# Fitting a nanobody to a bacterial VapC toxin

How does a binder cover greasy helices while accommodating the charged and polar groups around them? That is the problem at this site on a bacterial VapC family toxin, part of a type II toxin-antitoxin system. The binder is a 117-residue nanobody. Every structure and binding effect here is a model's presumably reasonable guess, not a measurement.

Target sequence: MMLIPDTNLLVRLLTQDDPAQFEWAKAVFARESILIPTTIVLETEWVLRYAYKFDKLAIFTAFNMLFGLPNVTLSEPNRVRQAMEWSQAGLDFADSLHLAAVEQGQQFSTFDEKLLAKAKTVTNVWVSSPMDGIS

Starting nanobody: EVQLVESGGGLVQTGGSLRLSCTASGSIVTFSMMGWYRQVPGTQYELVAGILSSDLLYYEDSVKGRFTISRDNAKNTLYLQMNSLKPEDTGMYYCAGVSTSSGLDSWGQGTQVTVSS

Folding the sequences together gives this model.
């Protein structure tokens, strides 16, 4: 049976801040086939960074170990892998995940000049500013 | 802050074995997750093996069946047993730990593994 864990179950597993819930989460991940949707990955990163003050390397170490378990499947494994690589290269994870959804022939549009500069350096995604279309 | 120190690297022939050790300056139980990374010069760091708990172990596909990660809390040490070594296993191996109390990772200085043909 495929089980979809919510964000709080992942957080209990990864932070161990509730010992009883940690043991239950550990047992679930040891026994079940797990599917993690992309939205849960995104929310988990934010919770770890914002609420638990994990730095980027700690979050991605945790994700590498969790997502690499033989019984764990991501709904969009290539998108998450790409987003983690781009984020390690300097992009915010949420931005990286948004950029990783852009398909061939599509443009990513943003007013954020820092994001534009970093995305052009770090990714192969076609990025532009709405202001560039004024000619 | 807990310091991690790697040891056990060296030169070994193809098919050989090495056991890497990562010793902590304090209690290793402060790390909820630990793992071994490796880097071939000019490449990105690659997570080779990880341990979230005794029942939740990660292995990269290229090392499955050959490497075994384990941790000994009493000795404050994380191990990587590497068997059936191949030249592509050559690299600098780093121990990393994630502390749930600080939300930060710690990395060692690394130990060199060289596998000759």
């Amino acid at each position: 049976m495929m089980l979809i864990p919510d964000t709080n179950l992942l957080v209990r597993l990864l932070t161990q801040d509730d010992p009883a819930q940690f043991e239950w989460a550990k047992a679930v991940f040891a026994r079940e086939s797990i599917l993690i949707p992309t939205t849960i990955v995104l929310e988990t990163e934010w919770v770890l960074r914002y609420a638990y003050k994990f730095d980027k390397l700690a979050i991605f170490t945790a994700f590498n170990m969790l997502f690499g378990l033989p019984n764990v499947t991501l709904s969009e494994p290539n998108r998450v892998r790409q987003a983690m690589e781009w984020s390690q290269a300097g992009l915010d994870f949420a931005d990286s995940l948004h950029l990783a959804a852009v398909e061939q022939g599509q443009q990513f549009s943003t007013f954020d000049e820092k994001l534009l500069a970093k995305a052009k350096t770090v990714t192969n995604v076609w990025v532009s500013s709405p202001m560039d279309g004024i000619s | 802050e807990v310091q991690l120190v790697e040891s056990g690297g060296g030169l070994v022939q193809t098919g050989g074995s090495l056991r890497l050790s990562c010793t902590a300056s304090g209690s290793i139980v402060t790390f909820s997750m630990m793992g071994w990374y490796r880097q071939v010069p000019g490449t990105q760091y690659e997570l080779v093996a990880g341990i979230l708990s005794s029942d939740l172990l990660y292995y990269e596909d290229s090392v499955k069946g050959r490497f075994t990660i384990s941790r000994d809390n009493a000795k404050n040490t994380l191990y990587l047993q590497m068997n059936s070594l191949k030249p592509e296993d050559t690299g600098m191996y780093y121990c990393a730990g994630v502390s749930t109390s600080s939300g930060l990772d710690s990395w060692g200085q690394g130990t060199q593994v060289t596998v000759s043909s």

Numbering runs sequentially along each chain rather than following an antibody scheme. Each round alters the baseline, the best design so far. Substitutions are always in the binder, and their contact partners belong to the target.

## Round 1: I51L and L56A

In the binder's CDR2, Ile51 grazes Met65, while Leu56 rests against Phe29, Ala30 and Leu69. Following I51L and L56A, how does predicted binding compare with the baseline?

It is far worse, and no reliable pose emerges. Alanine probably leaves the nonpolar patch uncovered, though I51L may contribute.

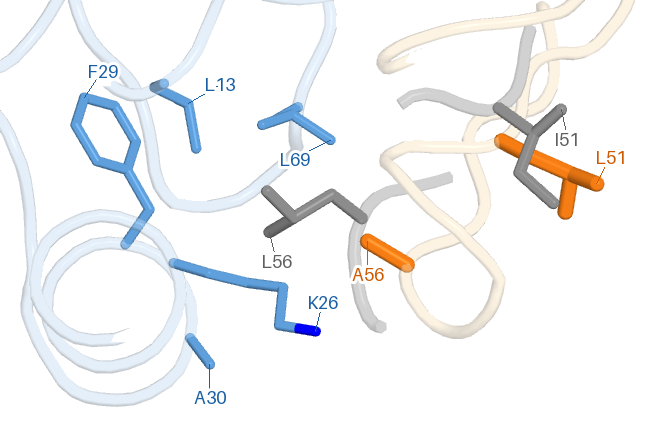
L56A and I51L near target Phe29, Ala30 and Leu69, with old side chains gray, new ones orange and target residues blue. The close-ups each come from a single predicted structure, whose polar contacts are dashed; the discussion ignores those that don't recur across predictions.

## Round 2: L56P and D105N

Binder Leu56 covers the Phe29 patch, and Asp105 in CDR3 lies against target Leu57 and Ala58. Would L56P with D105N be expected to raise or lower binding?

Lower it sharply, most likely. Neither new residue keeps a stable contact, and binder Leu52 shifts from Met65 to Lys26. Proline may distort CDR2, but the effects cannot be separated.

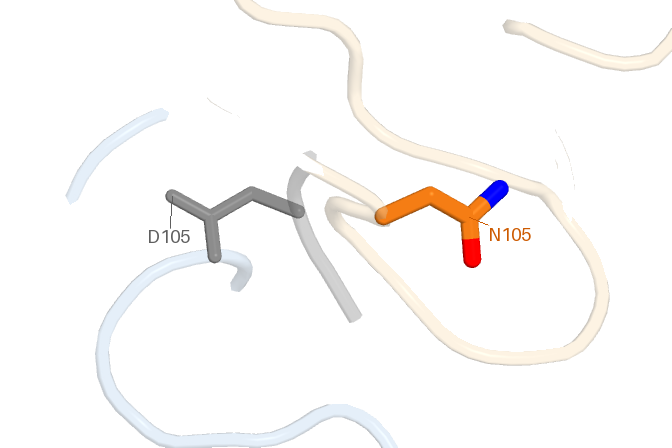
D105N, with the old binder overlaid on the new pose and no target residue near enough to draw.

## Round 3: L52V and D105Y

Binder Leu52 touches Met65 and Leu66, and Asp105 meets target Leu57 and Ala58. Imagine a version differing only by L52V and D105Y: how would its affinity compare?

Predicted affinity is lower. Tyr105 adds Thr61, but Val52 loses Leu66. Valine may be too short, or tyrosine too bulky.

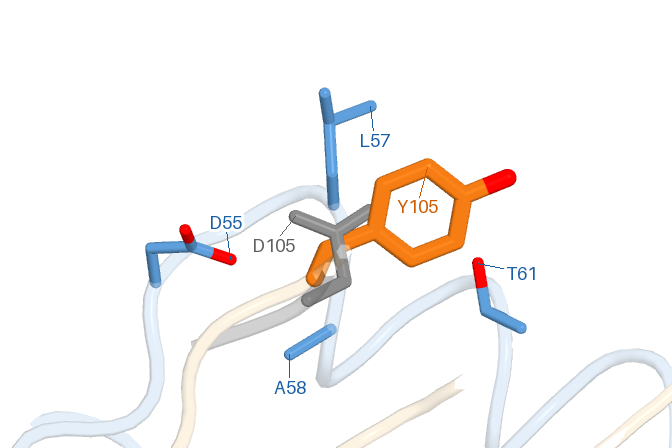
D105Y beside target Leu57, Ala58 and Thr61.

## Round 4: L52I and Y58M

In CDR2, Leu52 contacts Met65 and Leu66, and Tyr58 lies over Gly68. Is L52I with Y58M an upgrade?

Yes, predicted binding improves, and both enter the baseline. Ile52 keeps only Met65, Met58 stays on Gly68, and binder Thr100 gains a hydrogen bond to Thr15's backbone. The binder may settle more comfortably, though neither substitution can claim the credit alone.

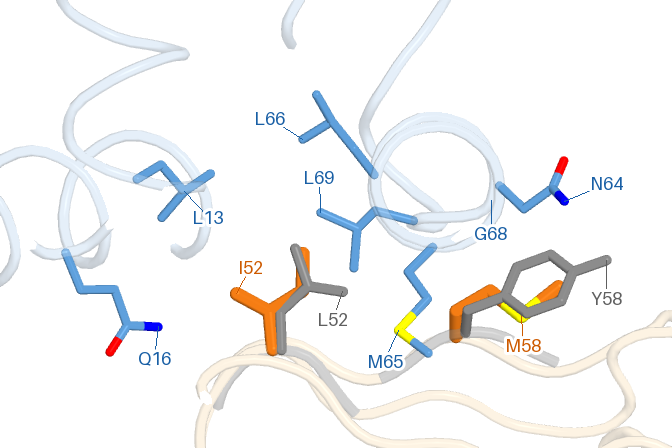
L52I and Y58M near target Met65, Leu66 and Gly68.

## Round 5: G50R and D105T

Binder Gly50 only brushes Met65, while Asp105 sits against target Leu57 and Ala58. Do G50R and D105T hurt binding?

Yes, badly, in the prediction, which yields no trustworthy pose. Arginine may not fit where glycine sat, and threonine's share is unknown.

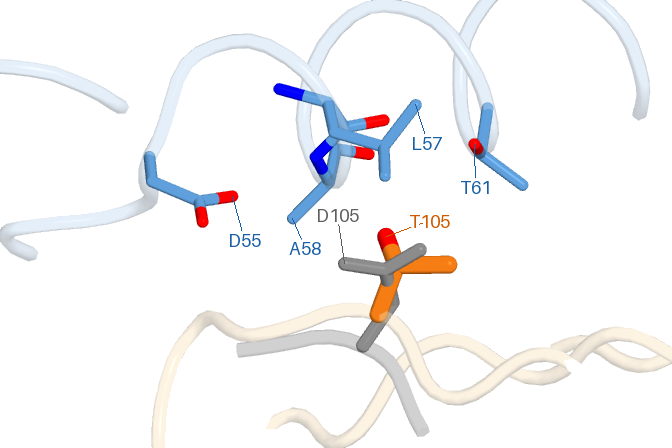
D105T beside target Leu57, Ala58 and Thr61.

## Round 6: S32Y and M34I

In CDR1, Ser32 touches Gln16 and hydrogen-bonds to it through the backbone, while Met34 skims Met65. After S32Y and M34I, how does the binder compare?

It is predicted to bind worse. Tyr32 contacts Leu14 and Gln16, and Ile34 stays marginal. The hydrogen bonds from binder positions 32 and 100 disappear, suggesting that the ring disturbs this polar edge.

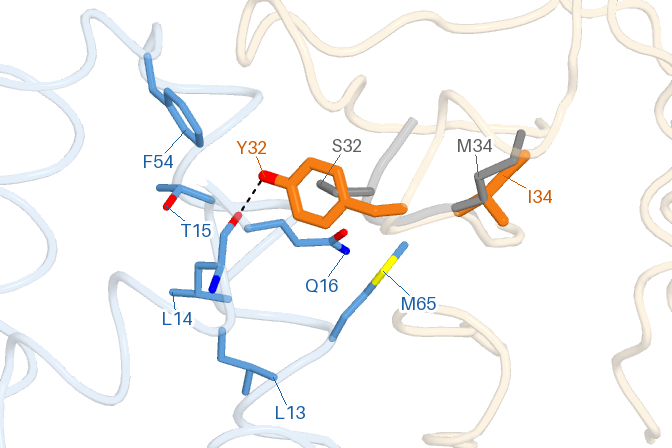
S32Y and M34I near target Leu14, Gln16 and Met65.

## Round 7: L56I and L104R

Binder Leu56 now touches Leu13, Lys26, Phe29, Ala30 and Leu69, and Leu104 leans on target Asp55. Should L56I with L104R raise or lower binding?

Neither: predicted binding is about the same, and the baseline stays. Ile56 retains only Lys26 and Leu69, while Arg104 forms a salt bridge with target Asp55. The gain may offset the loss.

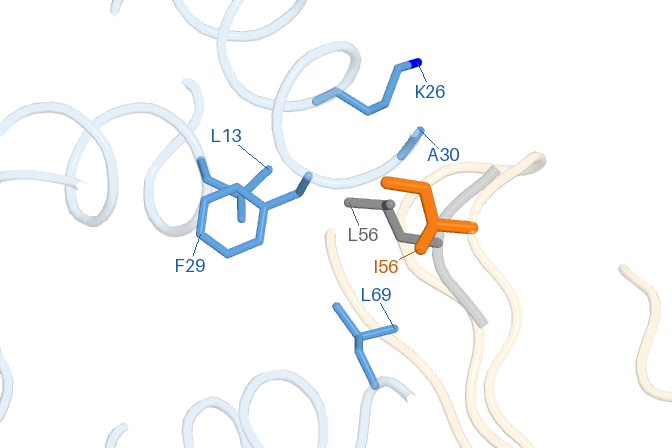
L56I among target Leu13, Lys26, Phe29, Ala30 and Leu69.

## Round 8: L56V

Binder Leu56 spans the patch around Phe29 and Ala30. How would affinity compare with L56V as the only difference?

It is predicted to fall. Val56 holds Lys26 and Leu69 but loses Leu13, Phe29 and Ala30. This lone substitution suggests that leucine's reach matters, beyond simply being nonpolar.

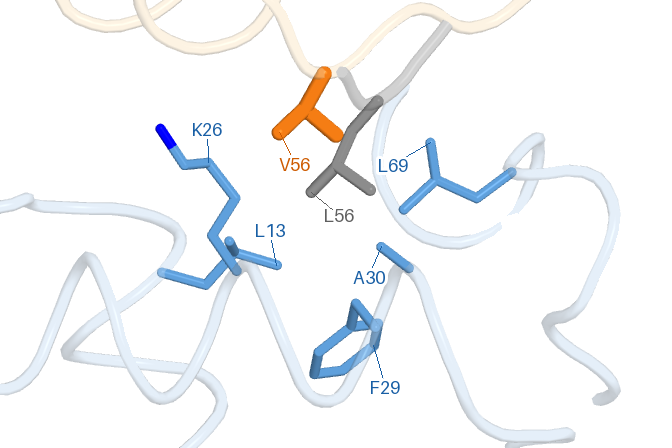
L56V facing target Lys26, Phe29, Ala30 and Leu69.

## Round 9: S32A and L56Y

Binder Ser32 hydrogen-bonds to Gln16, and Leu56 covers the Phe29 patch. Is S32A with L56Y an upgrade?

No, it is a predicted downgrade. Ala32 touches Gln16 without the bond. Tyr56 bonds to Lys26's backbone and keeps Ala30, but gives up Leu13, Phe29 and Leu69. The new bond apparently cannot repay these losses.

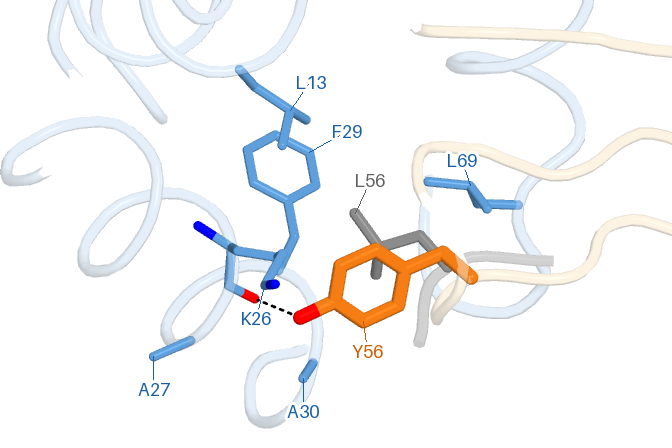
L56Y near target Lys26, Phe29 and Ala30.

## Round 10: D105V

Binder Asp105 holds a carboxylate against target Leu57 and Ala58. Does D105V hurt binding?

No, it is predicted to help, and Val105 joins the baseline. It keeps both partners, and binder Trp107 now reaches target Leu57 too. Valine probably suits this greasy surface because it avoids the cost of stripping water from a charge.

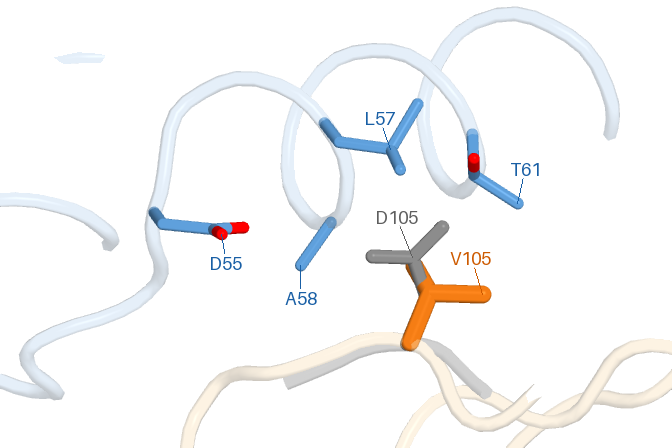
D105V against target Leu57 and Ala58.

## Round 11: G50K

Binder Gly50 sits at the fringe of Met65. Following G50K, how does binding compare with the baseline?

The prediction is far worse, with no dependable pose. As with arginine earlier, a long, charged side chain seems to have no room here.

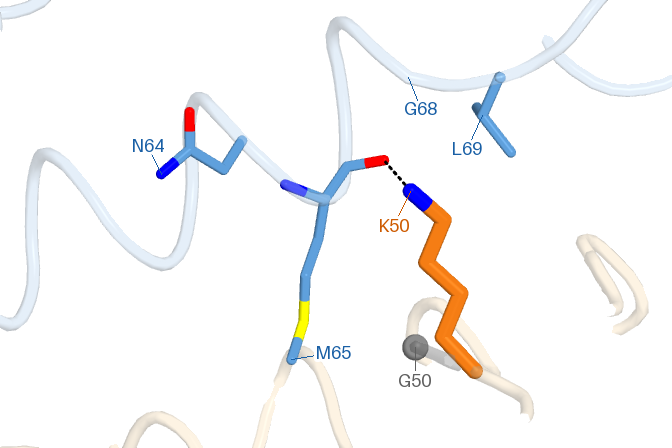
G50K near target Asn64, Met65, Gly68 and Leu69.

## Round 12: M33W and G103E

Binder Met33 nestles among Leu14, Ala62 and Met65, and Gly103 shares a backbone hydrogen bond with target Asp55. Would M33W with G103E raise or lower binding?

A large drop is predicted. Trp33 adds Thr61, while Glu103 meets Lys53 and Phe54 but loses the backbone bond. Tryptophan may crowd the interface, or target Asp55 may repel glutamate.

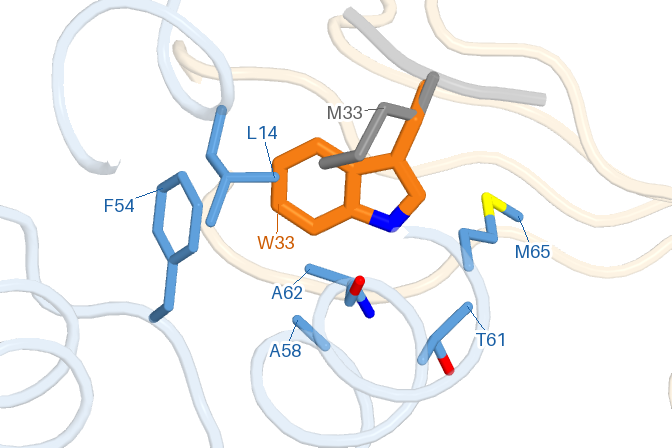
M33W among target Leu14, Thr61, Ala62 and Met65.

## Round 13: G35R and L57H

Binder Gly35 lightly touches Met65, and binder Leu57 skirts Leu69 and Pro70. Picture a version with G35R and L57H: how would its affinity compare?

Predicted affinity is much lower. His57 remains peripheral, while Arg35 presses on Thr61 and Met65 and bonds to Thr61's backbone. Binder Tyr37 loses Thr61 and Leu47 loses Asn64, so arginine plausibly displaces the framework.

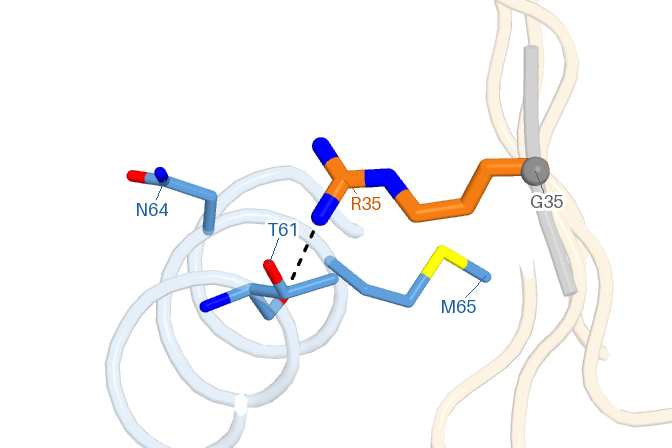
G35R beside target Thr61, Asn64 and Met65.

## Round 14: M33K and V98I

Binder Met33 contacts Leu14, Ala62 and Met65, and Val98 in CDR3 touches Phe54 and Thr61. Is M33K with V98I an upgrade?

No, predicted binding declines. Lys33 keeps those partners and bonds to Leu14's backbone, while Ile98 trades Phe54 for Ala58 and Ala62. Burying a charge may cost more than the bond returns, though V98I could share the blame.

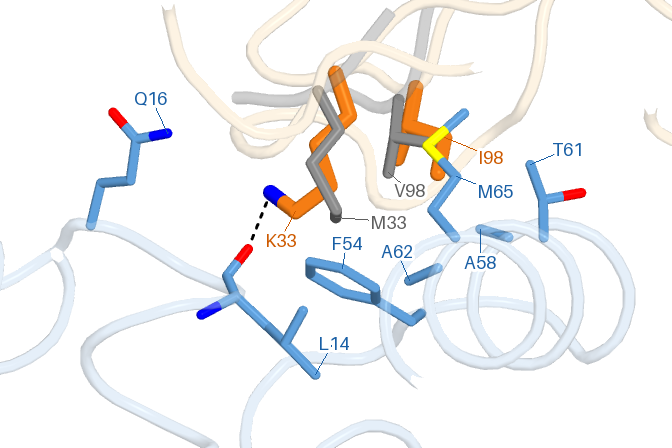
M33K and V98I near target Leu14, Phe54, Ala62 and Met65.

## Round 15: I51L and L56Y

Binder Ile51 grazes Met65, and Leu56 contacts Lys26, Phe29, Ala30 and Leu69. Do I51L and L56Y hurt binding?

Yes, the predicted loss is large. Tyr56 again bonds to Lys26's backbone and abandons Phe29 and Leu69, a likely cost despite a new salt bridge from binder Asp55 to Lys26. Leu51 stays marginal, so its contacts explain little.

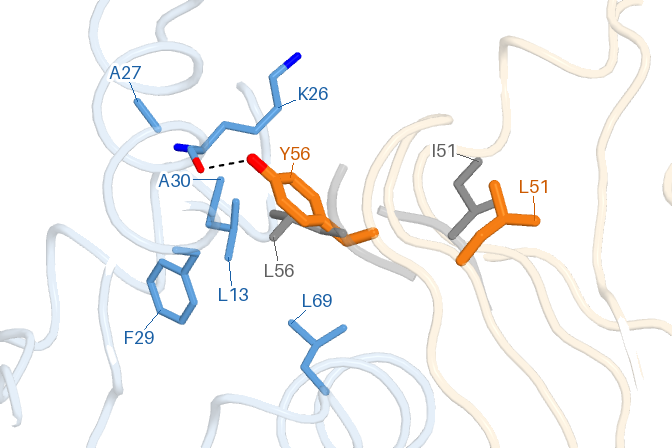
L56Y and I51L, with target Lys26, Phe29, Ala30 and Leu69.

## Round 16: G103K and L104R

Binder Gly103 bonds backbone to backbone with target Asp55, which Leu104 also touches. With G103K and L104R, how does the binder compare?

It is predicted to bind better, and both enter the baseline. Lys103 preserves the bond and adds Lys53 and Phe54. Arg104 only grazes target Asp55 and Ala58, with no salt bridge this time. Added packing and positive charge near the aspartate may both help.

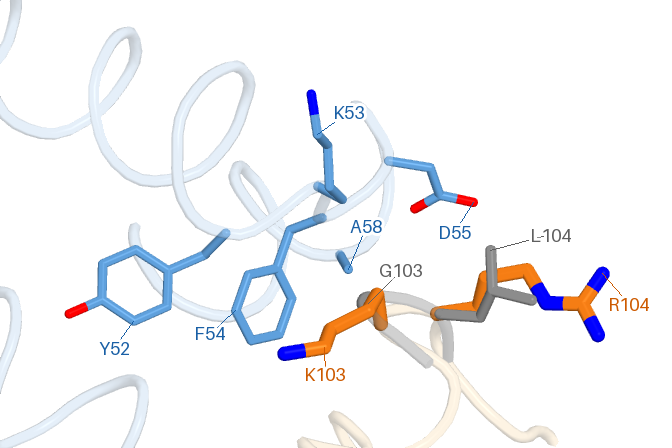
G103K and L104R near target Lys53, Phe54 and Asp55.

## Round 17: S53I and L57H

Binder Ser53 touches Lys26, and binder Leu57 brushes Leu69 and Pro70. Are S53I and L57H expected to raise or lower binding?

Lower it, most likely. Ile53 moves to Gln16 and Phe22, His57 stays peripheral, and binder Ser32 loses its bond to Gln16. Isoleucine may intrude on that polar edge, though histidine is never tested alone.

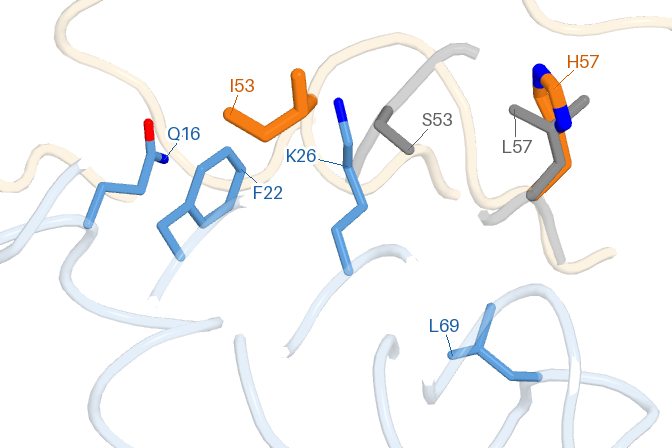
S53I and L57H near target Gln16, Phe22, Lys26 and Leu69.

## Round 18: M33R and L56I

Binder Met33 sits among Leu14, Ala62 and Met65, and Leu56 covers the Phe29 patch. How would a version with M33R and L56I compare in affinity?

Its predicted affinity is far lower. Arg33 keeps those partners and bonds to the backbones of Leu13 and Leu14, while Ile56 loses Phe29 and Ala30. Buried charge and thinner packing probably outweigh the bonds.

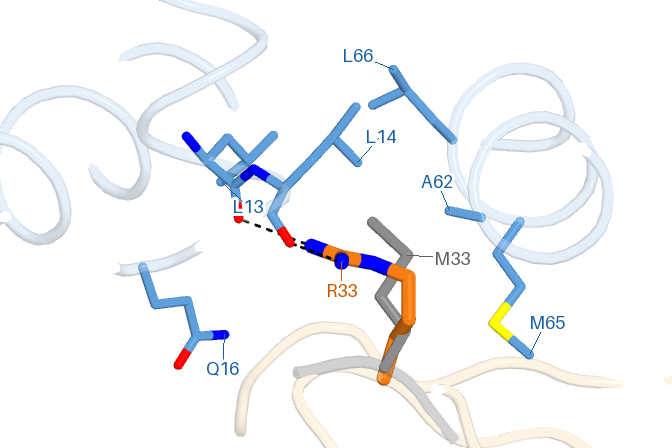
M33R among target Leu13, Leu14, Ala62 and Met65.

## What this target asks of a binder

The best design comes from round 16 and carries L52I, Y58M, G103K, L104R and D105V. It is predicted to bind far better than the starting nanobody, with a confidently modelled interface.

Final sequence: EVQLVESGGGLVQTGGSLRLSCTASGSIVTFSMMGWYRQVPGTQYELVAGIISSDLLMYEDSVKGRFTISRDNAKNTLYLQMNSLKPEDTGMYYCAGVSTSSKRVSWGQGTQVTVSS

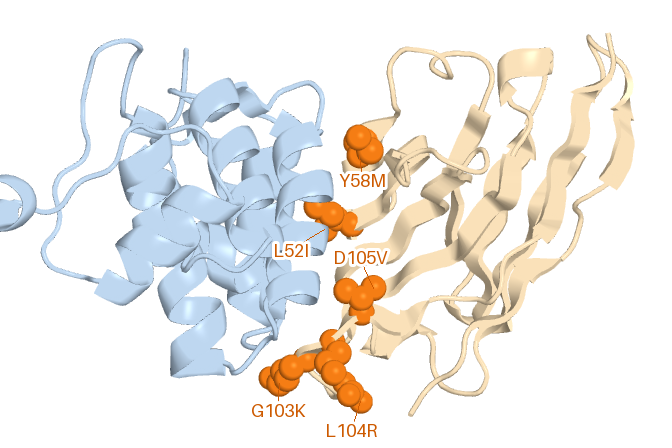
The final complex, with the target pale blue, the binder pale orange and side chains that differ from the start as orange spheres.

The predictions favor medium-sized nonpolar side chains over the target's helices: binder Met33 against Leu14, Ala62 and Met65, Leu56 on Phe29, Ala30 and Leu69, and Val105 on Leu57, Ala58 and Thr61. Single substitutions support Leu56 and Val105 most directly. Binder Leu47, Ile52, Met58 and Val98 complete the nonpolar surface.

At the edges, they favor small polar residues at binder positions 32, 53 and 100, and the basic pair at 103 and 104, with the backbone bond to target Asp55 intact.

They disfavor long, charged replacements for binder Gly50 and, less certainly because these come paired, charge at 33 or 35 and bulky rings at 32, 33 or 56. In these models, a new hydrogen bond seldom rescues a design that buries charge or surrenders nonpolar packing.